The starting design is an antibody Fv modeled against an Rrf2 family transcriptional regulator from an unclassified Polaromonas. All structures here are computed, and every effect on binding is an estimate that no experiment has checked.

Target sequence, possibly one domain of the protein: MMQIATQGRLAVIAMLDLALRTDQKPIALATIGVRQKISLTYLESLFARLRRRGLVRSTRGPGGGYGLACSAADITVADIVYAVDESEPPCTRAAAQPSSPDSPAGQRIASDWCADLEREMAQFLASVSLHDLVLQQGRRGPAP

Starting design: VH: QITLKESGPTLVKPTQTLTLTCTVSGFSLLIYHVHWIRQPPGKALEWLGVISPAGLKHYNAAFMSRLTITKDNSKNQVVLTMNNMDPVDTATYYCARSKGGKNELQYWGQGTLVTVSS VL: DIQMTQSPSSLSASVGDRVTITCKASQDIDDDLAWYQQKPGKAPKLLIYDASTRATGVPDRFSGSGYGTDFTFTISSLQPEDIATYFCQQADTIYLTFGQGTKLEIK

Modelled complex:
């Protein structure tokens, strides 16, 4: 059964934490780590990948940290999850392999529907923006 | 098998708008970024821009005033539109897919030469 | 905007020679550097990513090293089929930039 890896879920949590600030100043990863109970080392790894994909920007020096690189409405859960998961999805990788003349038809059919399922998951993740998550948090009230 | 193929006009007159289509196969546009790059004859590669799985776009600042990248996920197509073409825009145009989670370009289309002349 | 300065612009070497090409980034890009081979009339082919990791199917005579701003690409023993132009590319940001290229010829 396909699952969103822990890296993806924690990246979404950290990105939501970043998106909820209203003063738009850079936020230190240590601050997010304390709030979300995520180790600083782990956050540094996640945010390096998020930065490389243009989802966050870093500011060095005193008062430095991270901010969103673009509007929360333009960032989706898919963008976040696929930025931190560097491996190709299993079914998509399998579908990209050259077919063998001896491949059983059942294996090809199973590979095709597995790839379709991964596509549907990607569509769902792409339909949820970071801004949608900010709005959901607002309906539930501010976090302490 | 992962493939990308550029299609569109090979000759464009100055001031006209270029539209190129990248048709992809073997991977999902909902998962991977697709980039546009060009190469003027005998010159270096120039990155033009990228579209993310969700449609987030980043453009080279030198071209962003006249450049648009869009896609149709159901047709497996990424479209480059470039306004106000000039003879200096004559180049081979490529679309490319990055590695998973990285910005290196592992899969490239064959390229299409676009000539801009009167 | 990260600029990539590649040298030399052209190079002639004999079969069996060790060939070295350098690439300098205008700012620290960690190890986020790729090397490409482009033969005439063809699209670039990825050879090296993360500064030193060979892509699948790339012969081990091709290697890369470096971290930060200074990077080196090496062909340990030049073969006749290695005639091509070689490019570096920074992959540290979503805004990709390429080196000017090094045209490699066999003497």

Numbering is sequential along each chain, and binder residues are marked VH or VL. The Fv sits across several target helices and their adjoining loops. At a basic stretch of the target, VL Asp92 forms a salt bridge with Arg51 and VL Asp32 with Arg52. VL Ile94 and VH Asn103 hydrogen bond to the backbone of target Arg52, while VH His33, Lys102 and Asn103 engage target Arg53.

Along an acidic target loop, VH Lys102 pairs with Glu86 and VH Arg97 with Glu88. CDR-H1 rests against target Tyr82, Pro89 and the helix bearing Arg119, and CDR-H2 meets target Cys70, Thr76 and Asp79. Each round is compared with the template, meaning the best design so far.

Round 1 makes VH G100Q in CDR-H3, and predicted binding is improved. The glycine only grazes target Glu86, whereas the glutamine lies against both Glu86 and Ser87. A polar side chain plausibly suits this spot because it covers part of the acidic loop without adding negative charge. The variant becomes the template.

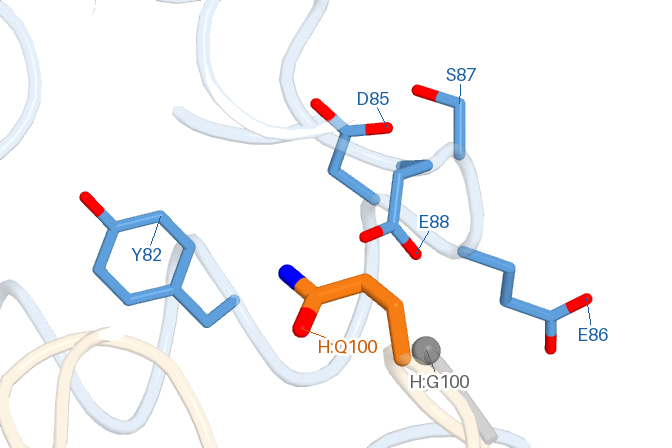
VH G100Q beside target Tyr82 and Asp85 through Glu88, with the old side chain in gray, the new one in orange and target residues in blue. Each close-up shows one of several predicted models, with close polar atoms joined by dashes; some don't hold up in repeat predictions, and the text doesn't count them.

Round 2 tries VL A91E in CDR-L3, which leaves predicted binding essentially unchanged. Alanine and glutamate alike make only marginal contact with target Arg52, and no salt bridge forms. Elsewhere, VH His58 loses its packing against target Gly54, and VH Gln100 against target Glu86 and Ser87. Simply placing an acid near an arginine appears to be insufficient, and the template keeps VL Ala91.

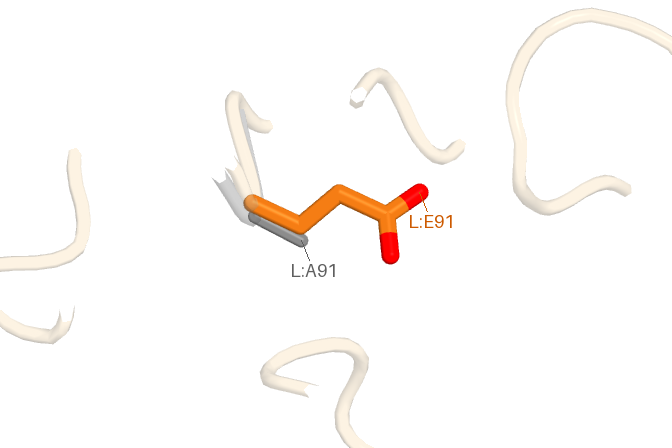
VL A91E, with no target residue near enough to be drawn.

In round 3, VH N103T in CDR-H3 is far inferior by the score. The asparagine hydrogen bonds to the backbone of target Arg52 and to Arg53. With threonine, the complex cannot be modeled reliably, so there are no new contacts to interpret. A likely reason is that the shorter, branched side chain cannot reproduce the reach and bonding geometry of the amide. VH Asn103 stays.

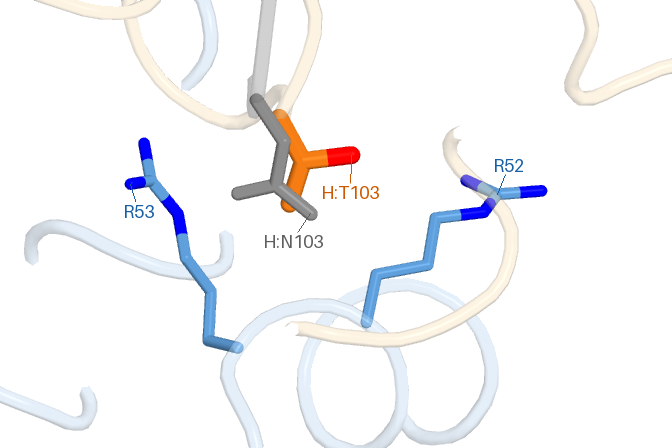
VH N103T with target Arg52 and Arg53.

Round 4 introduces VH I31T in CDR-H1 and comes out about level with the template. Isoleucine rests on target Pro89, while the smaller threonine just skims Tyr82, Pro89 and Ala122. VH Pro53 gains contact with target Tyr82, and VH Lys102 no longer sits close to the like-charged target Arg52. Against that, packing is lost between VH Ile2 and target Ala96 and between VH Tyr32 and target Glu88. These shifts may offset one another, and the replacement is not carried forward.

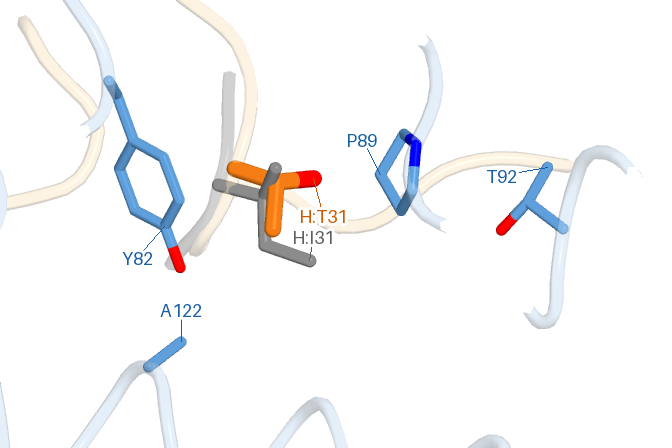
VH I31T among target Tyr82, Pro89, Thr92 and Ala122.

The round 5 replacement, VH R97P at the base of CDR-H3, is predicted to weaken binding. In the current template the arginine has only a glancing contact with target Glu88, and proline has no persistent target contact. VH Ser98 and the backbone of VH Lys99 gain hydrogen bonds to target Arg53, but VH Gln100 stops packing against target Ser87, and VH Lys102 against target Glu86. Proline restricts the backbone and lacks an amide hydrogen, so the cost may come from reshaping the loop. The template retains arginine.

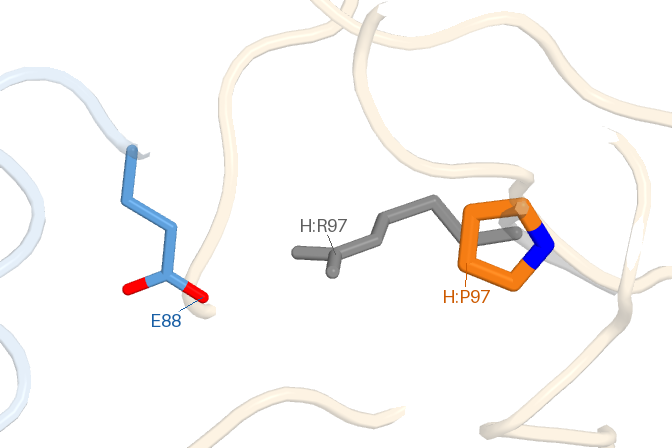
VH R97P with target Glu88.

Round 6 places VH L56Y in CDR-H2, and predicted binding is reduced. Leucine sits against target Cys70, whereas tyrosine lies against Asp74 instead. Trading a nonpolar partner for a charged one may be a poor use of the larger ring. Contacts also shift farther away: VH Gln100 gives up its packing on target Glu86 and Ser87 for a hydrogen bond to the Ser87 backbone, and VH Leu30 reaches target Ala122. VH Leu56 is kept.

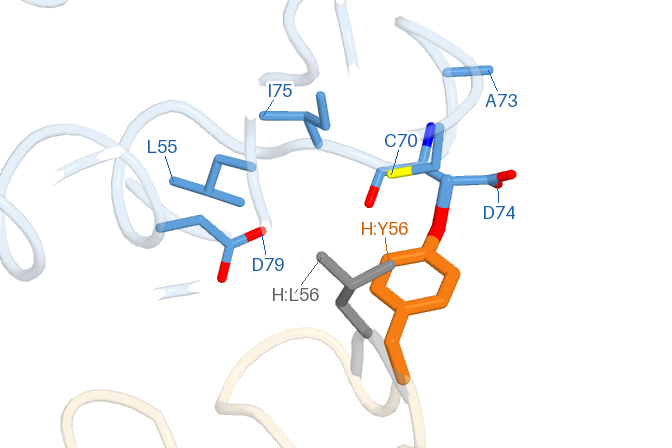
VH L56Y near target Leu55, Cys70, Asp74 and Asp79.

Round 7 combines VH S28D + VH Q100K, and the pair is superior by the score. In CDR-H1, the serine scarcely reaches target Arg119, while aspartate packs against it and forms a salt bridge. In CDR-H3, the glutamine lies on target Glu86 and Ser87. Lysine packs against Tyr82 and Glu86, forms a salt bridge with Asp85 and hydrogen bonds to the Ser87 backbone.

Each replacement brings a charge opposite to that of its target patch, which probably outweighs the lost packing of VH Ile2 on target Ala96 and VH Tyr32 on target Glu88. This round cannot divide the credit between them. Both enter the template.

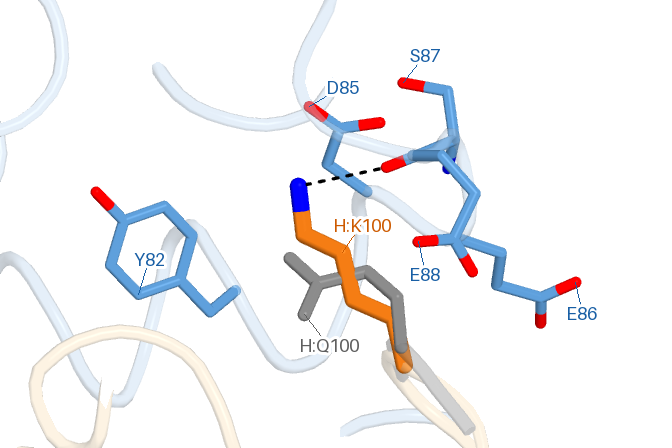
VH Q100K with target Tyr82 and Asp85 through Glu88.

With VH K102N in round 8, predicted binding holds roughly steady. This CDR-H3 residue hydrogen bonds to target Arg53 through its backbone, and asparagine preserves that bond. The lysine's packing against target Glu86 disappears, while the VH Lys99 backbone gains a bond to target Arg53. The main chain may therefore matter more here than the side chain. The template keeps lysine.

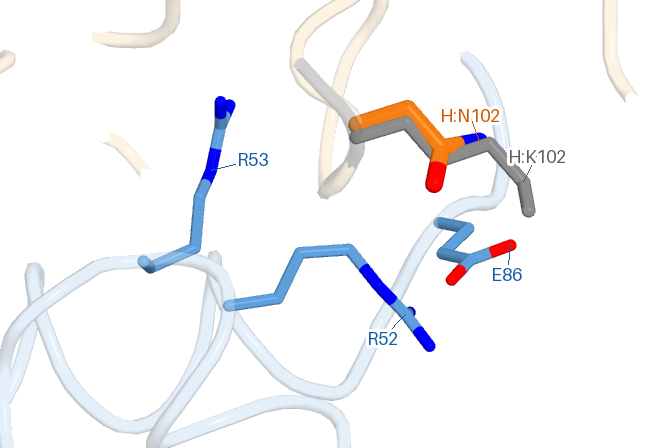
VH K102N beside target Arg52, Arg53 and Glu86.

Round 9 makes VH R97L + VH S98K in CDR-H3, and predicted binding is sharply reduced. Leucine loses the arginine's light contact with target Glu88, and lysine, like the serine before it, only brushes target Arg53. The backbone hydrogen bond to that target arginine moves from VH Lys102 to VH Gly101, suggesting a shifted loop. CDR-H1 also loosens, as VH Ile31 loses its packing on target Pro89 and VH Tyr32 its hydrogen bond to target Glu88. Neither replacement can be blamed alone, and both are dropped.

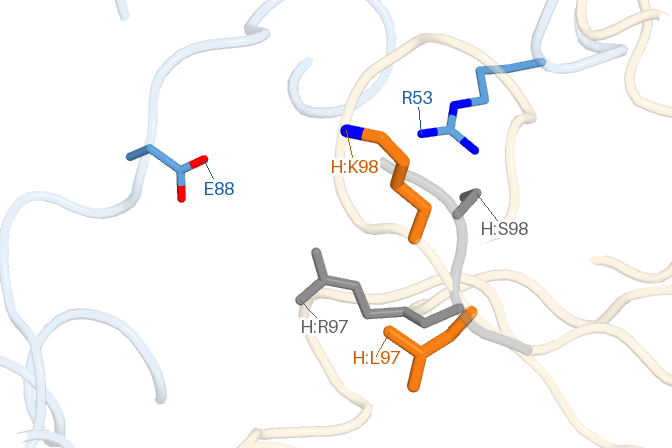
VH R97L + VH S98K with target Arg53 and Glu88.

In round 10, VH Y32V in CDR-H1 is inferior by the score. Tyrosine hydrogen bonds to target Glu88 and leans on Pro89, while valine maintains no contact with the target. Nearby, VH Lys100 picks up target Pro89 but loses its Asp85 salt bridge and Glu86 packing. The long, hydroxyl-tipped aromatic side chain seems both to reach the acidic loop and to help position its neighbor. VH Tyr32 remains.

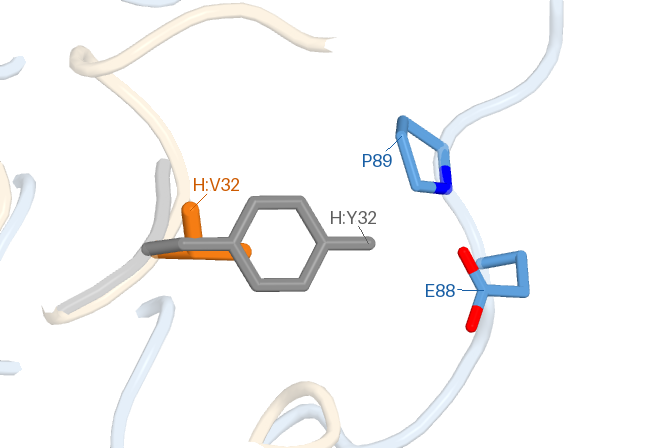
VH Y32V with target Glu88 and Pro89.

Round 11 tests VH K100L, which is predicted to weaken binding. Leucine still lies along target Glu86, Ser87 and Glu88, but lacks the lysine's salt bridge to Asp85, hydrogen bond to the Ser87 backbone and contact with Tyr82. This single replacement suggests that nonpolar coverage of an acidic loop is worth less than a side chain that also complements its charge. VH Lys100 is retained.

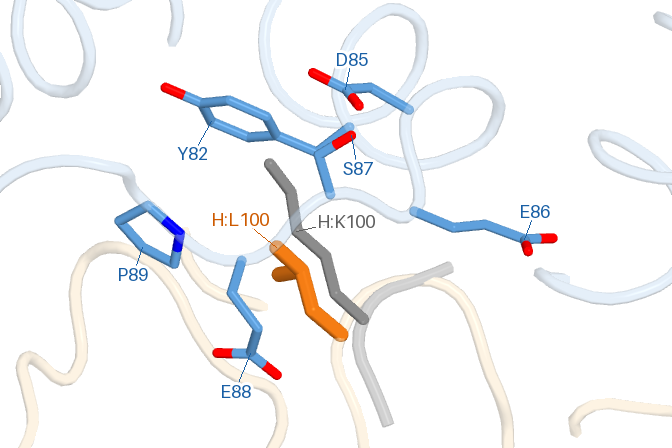
VH K100L alongside target Tyr82 and Asp85 through Pro89.

Round 12 tests VH A54G in CDR-H2, which is predicted to strengthen binding. Alanine rests against target Thr76. Glycine gives up that contact and makes a backbone hydrogen bond to target Asp79. Removing the methyl group probably gives the loop the room or flexibility to bring its main chain toward the carboxylate. VH Gly54 joins the template.

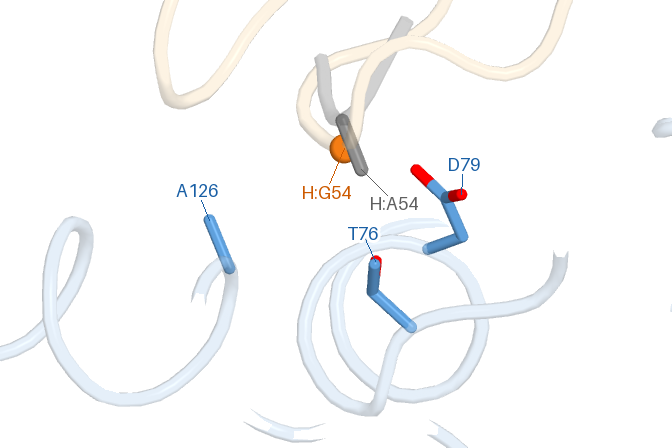
VH A54G with target Thr76, Asp79 and Ala126.

Round 13 pairs VL T93P + VL I94L in CDR-L3, and the result is markedly inferior by the score. The threonine lightly contacts target Arg51 and Arg52, whereas proline has no lasting partner. The isoleucine makes a backbone-to-backbone hydrogen bond with target Arg52 and packs against Arg53 and Gly54, but leucine only grazes these residues. Neighboring VL Asp92 also loses its backbone bond to target Arg51.

New hydrogen bonds from CDR-H3 to target Arg53 do not compensate. The pair appears to disturb the alignment of the CDR-L3 backbone, though the share of each replacement is unknown. Neither is kept.

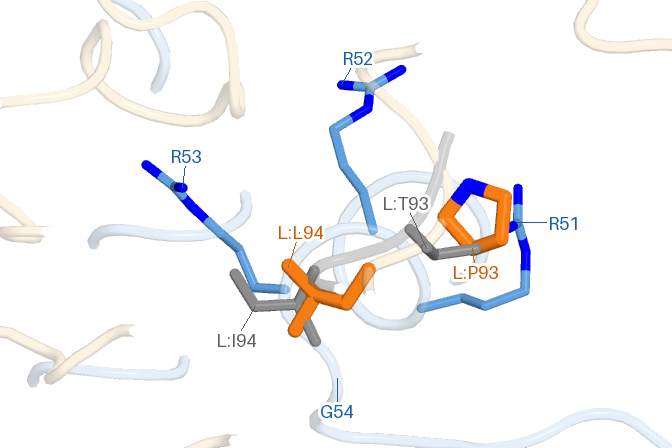
VL T93P + VL I94L with target Arg51 through Gly54.

Round 14 brings VH G54D + VL D32E, and predicted binding is greatly reduced. In CDR-H2, aspartate packs against and hydrogen bonds to target Thr76, but it loses the glycine's backbone bond and puts a negative charge close to target Asp79. VH Ser52 loses its own bond to that residue, and CDR-H1 packing on target Tyr82 and Ala122 is reduced. In CDR-L1, glutamate preserves the aspartate's packing and salt bridge with target Arg52. Repulsion at target Asp79 is thus a plausible cause, although the replacements are not tested separately. The template stands.

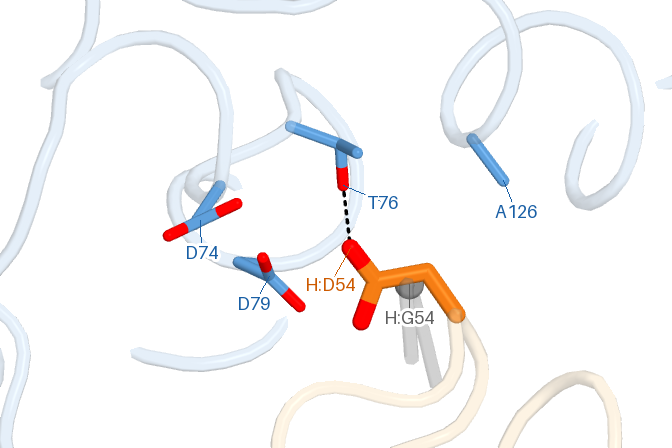
VH G54D near target Asp74, Thr76, Asp79 and Ala126.

The best design of the series is the round 12 template, carrying VH S28D + VH A54G + VH G100K relative to the start. It is far superior to the starting design by the score, and its interface is predicted with confidence.

Final design: VH: QITLKESGPTLVKPTQTLTLTCTVSGFDLLIYHVHWIRQPPGKALEWLGVISPGGLKHYNAAFMSRLTITKDNSKNQVVLTMNNMDPVDTATYYCARSKKGKNELQYWGQGTLVTVSS VL: DIQMTQSPSSLSASVGDRVTITCKASQDIDDDLAWYQQKPGKAPKLLIYDASTRATGVPDRFSGSGYGTDFTFTISSLQPEDIATYFCQQADTIYLTFGQGTKLEIK

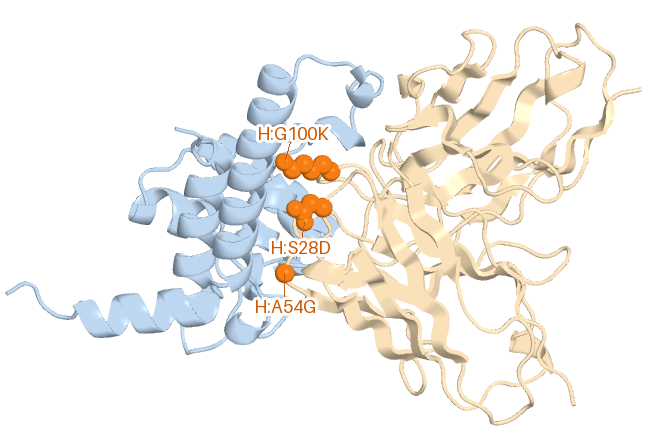
The whole final complex, with the target in pale blue, the binder in pale orange and side chains that differ from the start as orange spheres.

The predictions favor a binder that matches the target's charge patch by patch. At the acidic loop from Asp85 to Glu88, they favor a long, positive side chain at VH position 100 and a hydrogen-bonding aromatic at VH position 32. Acidic residues face the target's arginines: VL Asp92 at Arg51, VL Asp32 at Arg52 and VH Asp28 at Arg119, although their individual contributions are not isolated.

Around target Arg51 to Gly54, the models favor precise hydrogen bonding, supplied by the amide of VH Asn103 and the backbones of VH Lys102, VL Asp92 and VL Ile94. In CDR-H2, they favor glycine at VH position 54 beside target Asp79, and leucine over tyrosine at VH position 56 against target Cys70. VH positions 31 and 102 and VL position 91 tolerate the replacements tried.

The predictions argue against shortening VH Tyr32, swapping VH Asn103 for threonine or putting leucine at VH position 100. They also disfavor disturbing the base of CDR-H3 and, on the evidence of paired replacements, altering the CDR-L3 backbone or placing an acid beside target Asp79.